# Designing an antibody Fv against a Sphingomonas head-tail connector protein

The starting design is an antibody Fv that sits across a helix and neighbouring loops of a Sphingomonas head-tail connector protein. All structures and binding effects here are model predictions, not experimental findings.

Target sequence: MTELVALSDIKNDLGLDPGATDQDARIKRLIKAARRSVEKRIGYSVVGDEPTIPVDDIDVVRQAICLIVATWFALPEGVSVDGRAGSAELPLGVSWLLDPVAKWAED

Starting design: VH: QVQLQETGGGLVQPGGSMKISCVTSGFRSSDYDMSWVRQSPGKGLEWVAEIENKYDDYTTYYAPSVKGRFTVSRDDSQNMVYLQMNNLRAEDTGIYYCAQMVHHREAMDYWGQGTTVTVSS VL: DIVLTQTPLTLPVSPGQRATISCRASQSLALFGVSALNWYQQKPGQPPKLLVHAGRNLASGVPARFSGSGSGTDFTLTIHPVEPEDFATYYCQQTRGTVDTFGGGTKLEIK

Numbering is sequential along each chain. Binder residues are marked VH or VL; unmarked residues are the target's.

Acidic VH residues meet Lys32, Arg35, Arg36 and Lys40 on the helix, while VH Glu50 and VL Asp100 pair with Arg84. VL Phe32 lies against Ser37 and Leu90, and CDR-L2 rests on Trp104. Each mutant is compared with the baseline, the best design so far.

## VL Phe32Val and VL Gly33Ala

Q: What do these changes do to binding?

A: They greatly impair predicted binding and are dropped. In CDR-L1, valine replaces a broadly packed ring, and alanine adds a methyl near Arg41. The mutant cannot be placed reliably, so contacts cannot explain the loss.

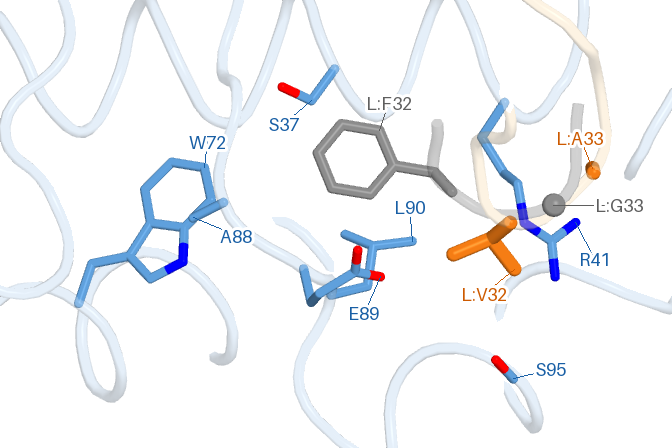
VL Phe32Val and VL Gly33Ala overlaid on the earlier pose, with old side chains gray, new ones orange, and target residues including Ser37, Arg41 and Leu90 blue. Dashes in these pictures mark polar contacts in a single prediction; the discussion ignores those that don't recur across predictions.

## VL Asn57Arg

Q: Is binding tighter, looser or the same with VL Asn57Arg?

A: Tighter, by prediction, making this the baseline. Asparagine rests on Trp104. Arginine keeps that contact, hydrogen-bonds to the Lys40 and Arg41 backbones, and forms a salt bridge with Glu106. Its reach and charge plausibly outweigh contacts lost by VH Arg105 and VH Glu106.

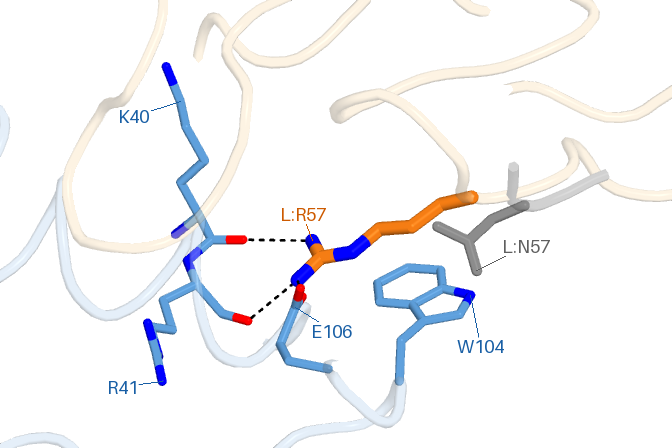
VL Asn57Arg with Lys40, Arg41, Trp104 and Glu106.

## VH Asn53Tyr and VL Phe32Asn

Q: Would this mutant bind better or worse?

A: Better, in the model, and both changes carry forward. VH residue 53, in CDR-H2, only grazes the target either way. VL Asn32 gives up the ring's packing on Ile68 and Trp72 but hydrogen-bonds to the Ala88 and Leu90 backbones. A small amide may suit that exposed backbone, although the pose also shifts and neither change is isolated.

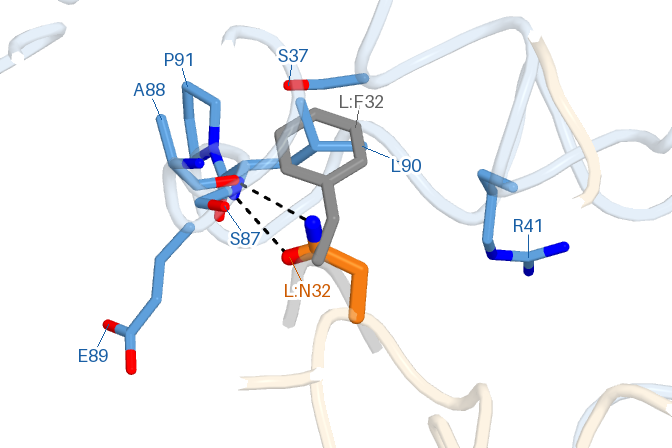
VL Phe32Asn with Arg41, Ala88, Glu89 and Leu90.

## VL Asp100Asn

Q: How does VL Asp100Asn change binding?

A: It leaves predicted binding about as is, and the baseline stays. Neutralizing this CDR-L3 residue removes its salt bridge to Arg84, and VH Trp47 stops packing there. The bridge seems dispensable, perhaps because VH Glu50 also pairs with Arg84.

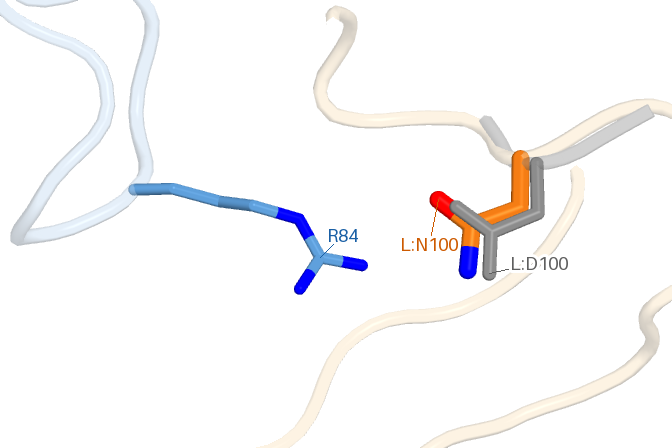
VL Asp100Asn beside Arg84.

## VH Arg28Gly and VH His103Gly

Q: How should this mutant rank against the baseline?

A: Below it in predicted binding, so neither change stays. CDR-H1 loses the arginine's salt bridges to Asp49 and Glu50, and CDR-H3 loses the histidine's hydrogen bond to Glu39. The glycines make no lasting contact and may also loosen the loops.

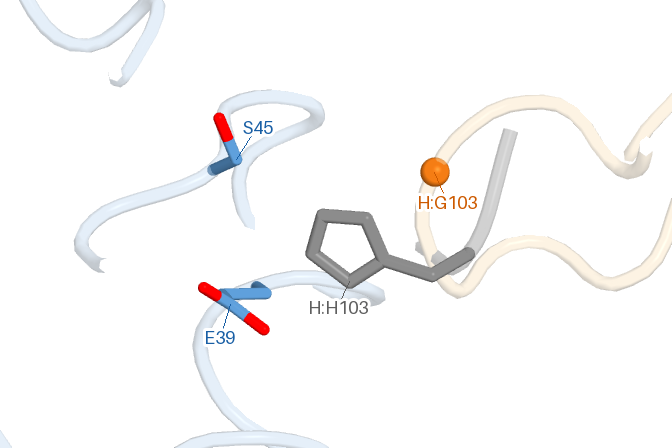
VH His103Gly with Glu39 and Ser45.

## VH His104Tyr and VL Val34Leu

Q: Is this pair an upgrade for binding?

A: Yes, a predicted upgrade, and it becomes the baseline. In CDR-H3, tyrosine loses histidine's hydrogen bond to Gly43 but extends the packing on Glu39, Gly43 and Tyr44 to Ser45. In CDR-L1, leucine leans on Arg41 as valine does. Larger side chains may fit more snugly, though their shares of the gain are unknown.

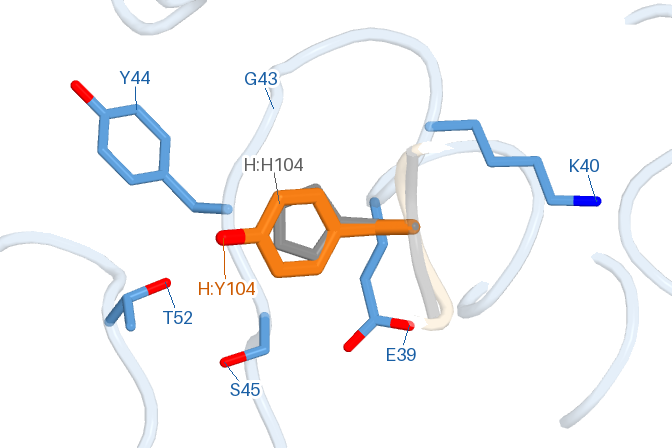
VH His104Tyr with Glu39, Gly43, Tyr44 and Ser45.

## VH Tyr53Glu and VL Gly33Leu

Q: What does this pair do to binding?

A: It severely impairs predicted binding and is discarded. VH residue 53 remains peripheral. VL Gly33 bonds backbone to backbone with Asp107, whereas leucine merely brushes Arg41 and Ser95. VL Leu34 and VL Ser35 lose contacts too, suggesting that bulk disturbs CDR-L1.

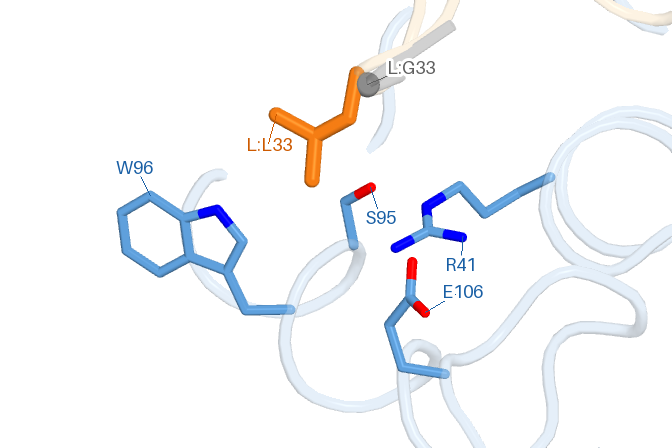
VL Gly33Leu with Arg41, Ser95 and Trp96.

## VL Thr98Leu

Q: Does VL Thr98Leu give tighter, looser or the same binding?

A: About the same, by prediction, so threonine stays. This CDR-L3 position holds Arg84 through its backbone, which either residue can do. Leucine's added packing on Gly83 apparently matters little.

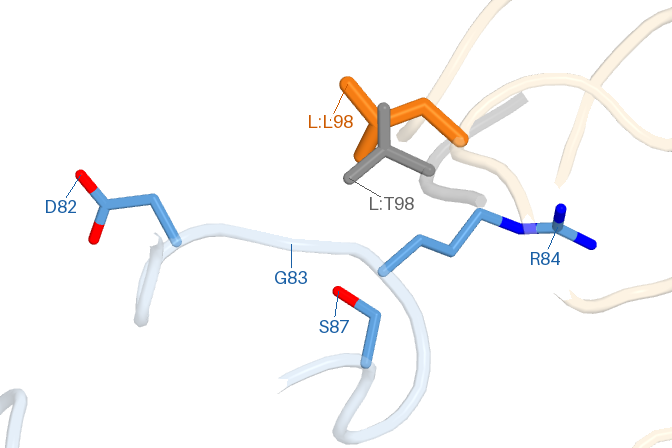
VL Thr98Leu with Gly83 and Arg84.

## VH Glu106Asp and VL Ser35Gly

Q: Would the Fv bind better or worse after these changes?

A: Worse, the model suggests, and the baseline holds. The shorter CDR-H3 acid still pairs with Lys40. Glycine loses serine's hydrogen bonds to Asp107, and VL Gly33 releases Asp107 too. That points to CDR-L1, without clearing the aspartate.

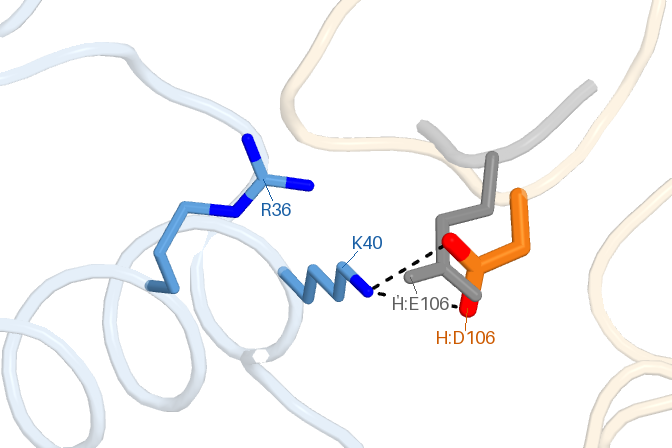
VH Glu106Asp with Arg36 and Lys40.

## VH Glu50Lys and VL Gly33Arg

Q: How does this pair change binding?

A: It erodes predicted binding and is not kept. In CDR-H2, lysine replaces the Arg84 salt bridge with likely repulsion from Arg36 and Arg84. VL Arg33 pairs with Asp99, but sits near the positive Arg41 and loses the backbone bond to Asp107.

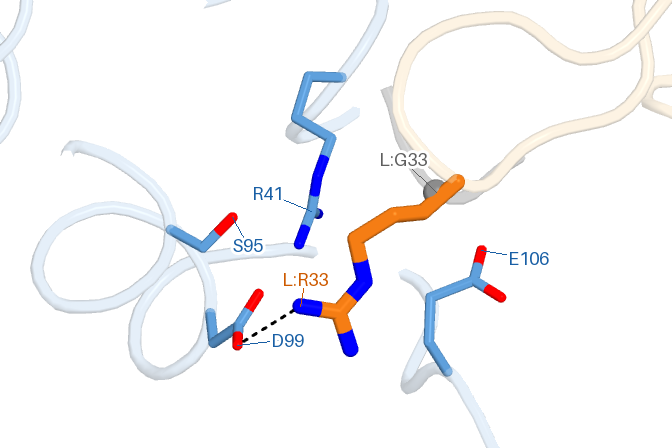
VL Gly33Arg with Arg41, Ser95 and Asp99.

## VH Tyr104Phe

Q: Where does VH Tyr104Phe rank against the baseline?

A: Below it in predicted binding, so tyrosine stays. Without the hydroxyl, the ring still covers Glu39, Tyr44 and Ser45 but leaves Gly43, and VH His103 stops packing on Glu39. No hydroxyl hydrogen bond is evident, so its value may lie in fit or polarity.

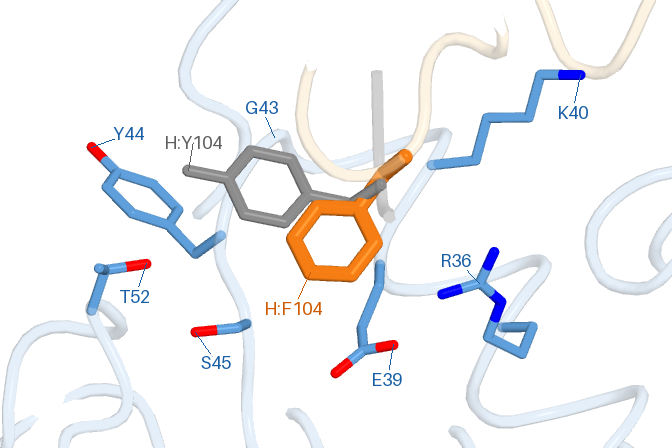
VH Tyr104Phe with Glu39, Gly43, Tyr44 and Ser45.

## VL Gly33Tyr and VL Arg57Gln

Q: Is this mutant an upgrade for binding?

A: No, it is a large predicted downgrade and is dropped. Tyrosine lies against Ser95 but forfeits glycine's bond to Asp107. Glutamine stays on Trp104 but lacks arginine's bond to the Ala105 backbone. Both changes plausibly loosen the hold on the target's C-terminal tail.

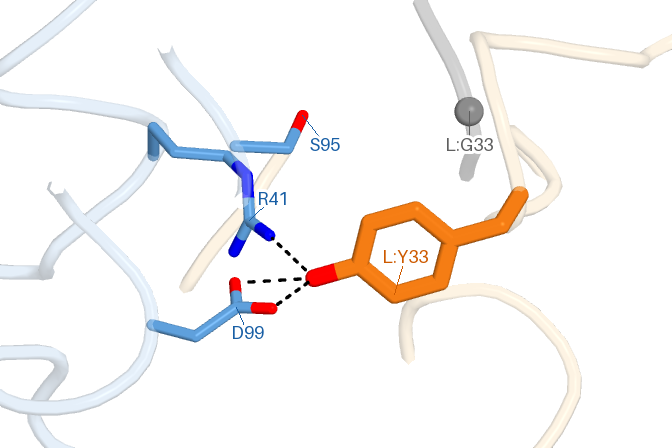
VL Gly33Tyr with Arg41, Ser95 and Asp99, the old binder overlaid on the new pose.

## VL Asn32Trp and VL Arg57Tyr

Q: What do these aromatic changes do to binding?

A: They impair predicted binding, and the baseline stands. Tryptophan reaches Ile68 and Trp72, while tyrosine bonds to the backbone of Trp104 instead of Ala105. However, VL Gly33 and VL Ser35 lose backbone bonds to Asp107, a cost the extra packing may not repay.

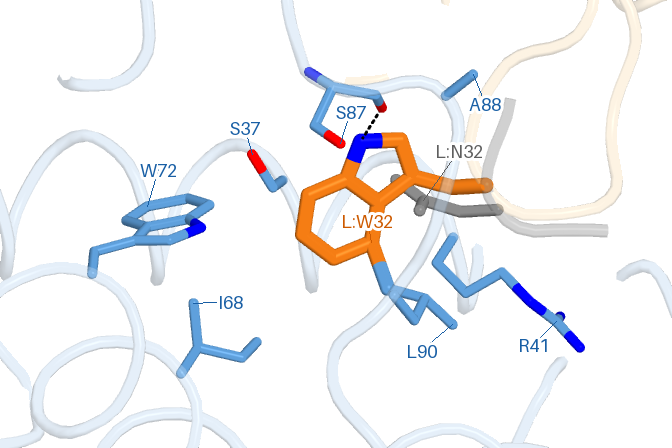
VL Asn32Trp with Ser37, Ile68, Trp72 and Leu90.

## VL Asn32Gln and VL Leu34Gly

Q: Is binding tighter, looser or the same with this pair?

A: Looser, by prediction, so neither is kept. The longer amide retains Leu90 but loses bonds to Arg41 and Ala88. Glycine removes leucine's packing on Arg41, and neighbouring bonds to Asp107 disappear, suggesting a less well seated loop.

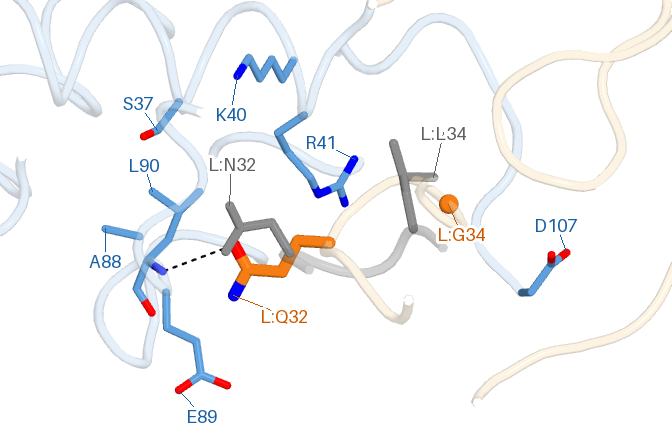
VL Asn32Gln and VL Leu34Gly with Arg41, Ala88, Leu90 and Asp107.

## VH Tyr104Lys and VL Gly33Glu

Q: Would the Fv bind better or worse with this pair?

A: Far worse, in the model, and both changes are discarded. Lysine touches Glu39 and Lys40 but abandons Gly43, Tyr44 and Ser45. Glutamate gains an Arg41 salt bridge, yet approaches the negative Asp99 and loses Asp107. Charge seems a poor substitute for shape here.

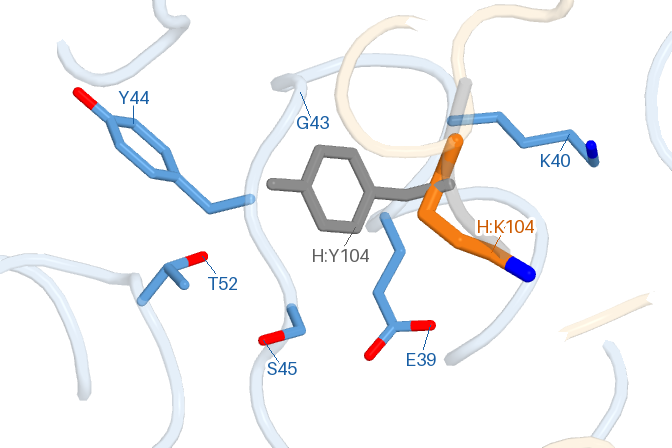
VH Tyr104Lys with Glu39, Lys40, Tyr44 and Ser45.

## VH Glu106Asp and VL Asn32Gln

Q: How do these changes affect binding?

A: They erode predicted binding, leaving the baseline in place. Aspartate keeps the Lys40 salt bridge but not the packing. Glutamine keeps the bond to Ala88 but not those to Arg41 and Leu90, and CDR-L1 again loses backbone bonds to Asp107. Length appears to matter even when chemistry is conserved.

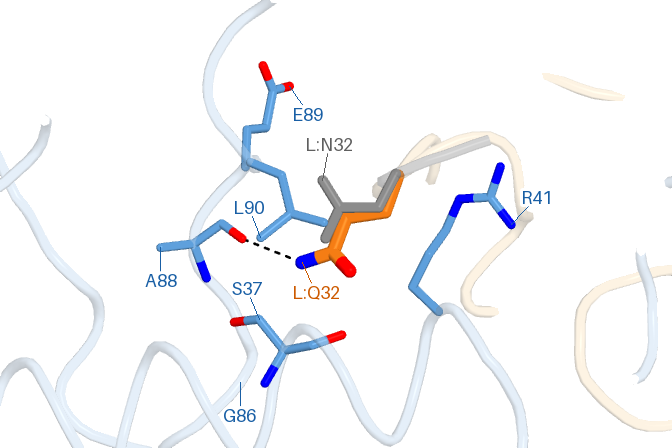
VL Asn32Gln with Arg41, Ala88 and Leu90.

## VH Tyr55Val

Q: How should VH Tyr55Val rank against the baseline?

A: Roughly level in predicted binding, so tyrosine stays. This CDR-H2 ring rests on Gly48 and hydrogen-bonds to Asp49, whereas valine touches Met1. The ring's contacts appear replaceable.

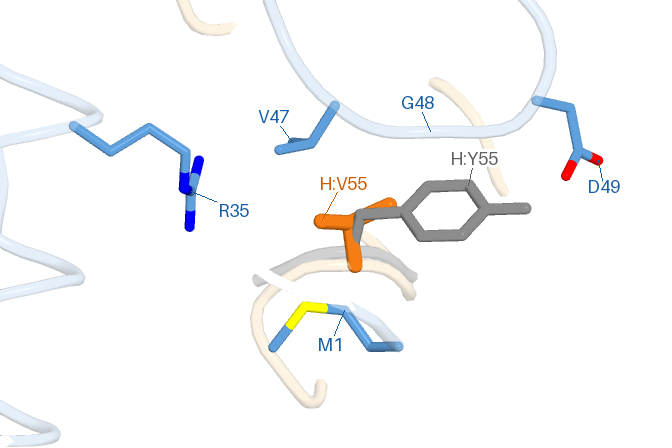
VH Tyr55Val with Met1, Gly48 and Asp49.

## VH Asp57Ile and VL Asp100Ser

Q: Are these changes an upgrade for binding?

A: No, they are a large predicted downgrade and are dropped. VH Asp57, in CDR-H2, only skims Lys32, while VL Asp100 pairs with Arg84. Neither replacement holds a contact, and the Fv sits differently. Since VL Asp100Asn is tolerated, the lost bridge alone does not explain this result.

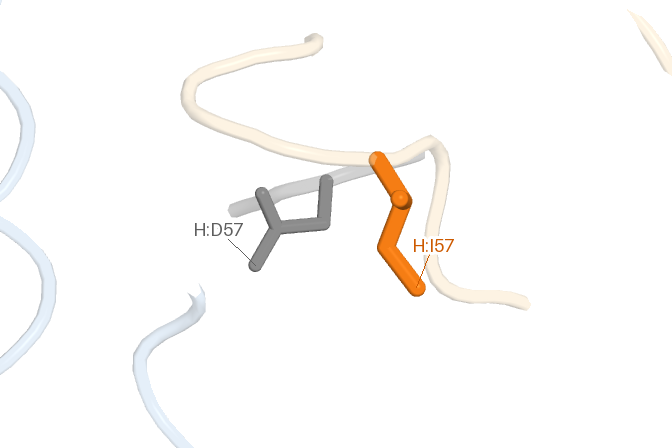
VH Asp57Ile, with the old binder overlaid on the new pose and no target residue near enough to draw.

## The resulting design

The best design combines VH Asn53Tyr, VH His104Tyr, VL Phe32Asn, VL Val34Leu and VL Asn57Arg. Its predicted binding is far better than the starting design's, and its interface is modelled with moderate confidence.

Final design: VH: QVQLQETGGGLVQPGGSMKISCVTSGFRSSDYDMSWVRQSPGKGLEWVAEIEYKYDDYTTYYAPSVKGRFTVSRDDSQNMVYLQMNNLRAEDTGIYYCAQMVHYREAMDYWGQGTTVTVSS VL: DIVLTQTPLTLPVSPGQRATISCRASQSLALNGLSALNWYQQKPGQPPKLLVHAGRRLASGVPARFSGSGSGTDFTLTIHPVEPEDFATYYCQQTRGTVDTFGGGTKLEIK

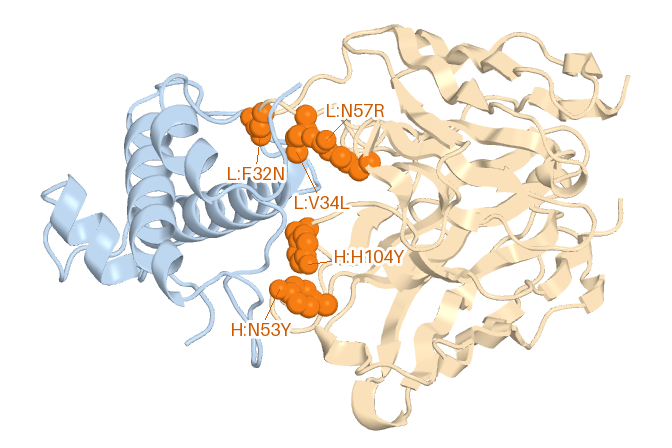
The final complex, with the target pale blue, the binder pale orange and changed side chains as orange spheres.

## What this target wants

The predictions favor arginine at VL 57 against Trp104, and tyrosine at VH 104 over Glu39 and Gly43 to Ser45; single changes support both. Paired changes suggest that CDR-L1 does best with a short amide at VL 32, glycine at VL 33, leucine at VL 34 and serine at VL 35, together engaging Arg41, Ala88, Leu90 and Asp107. The favored design also meets the basic helix and Arg84 with acids at VH 50, 52, 56 and 106, though none is tested alone.

VH 55, VL 98 and VL 100 each tolerate the single change tried. The predictions argue against removing the VH Tyr104 hydroxyl and, less directly, against any side chain at VL 33, positive charge at VH 50, or extra packing bought at the expense of the bonds to Asp107.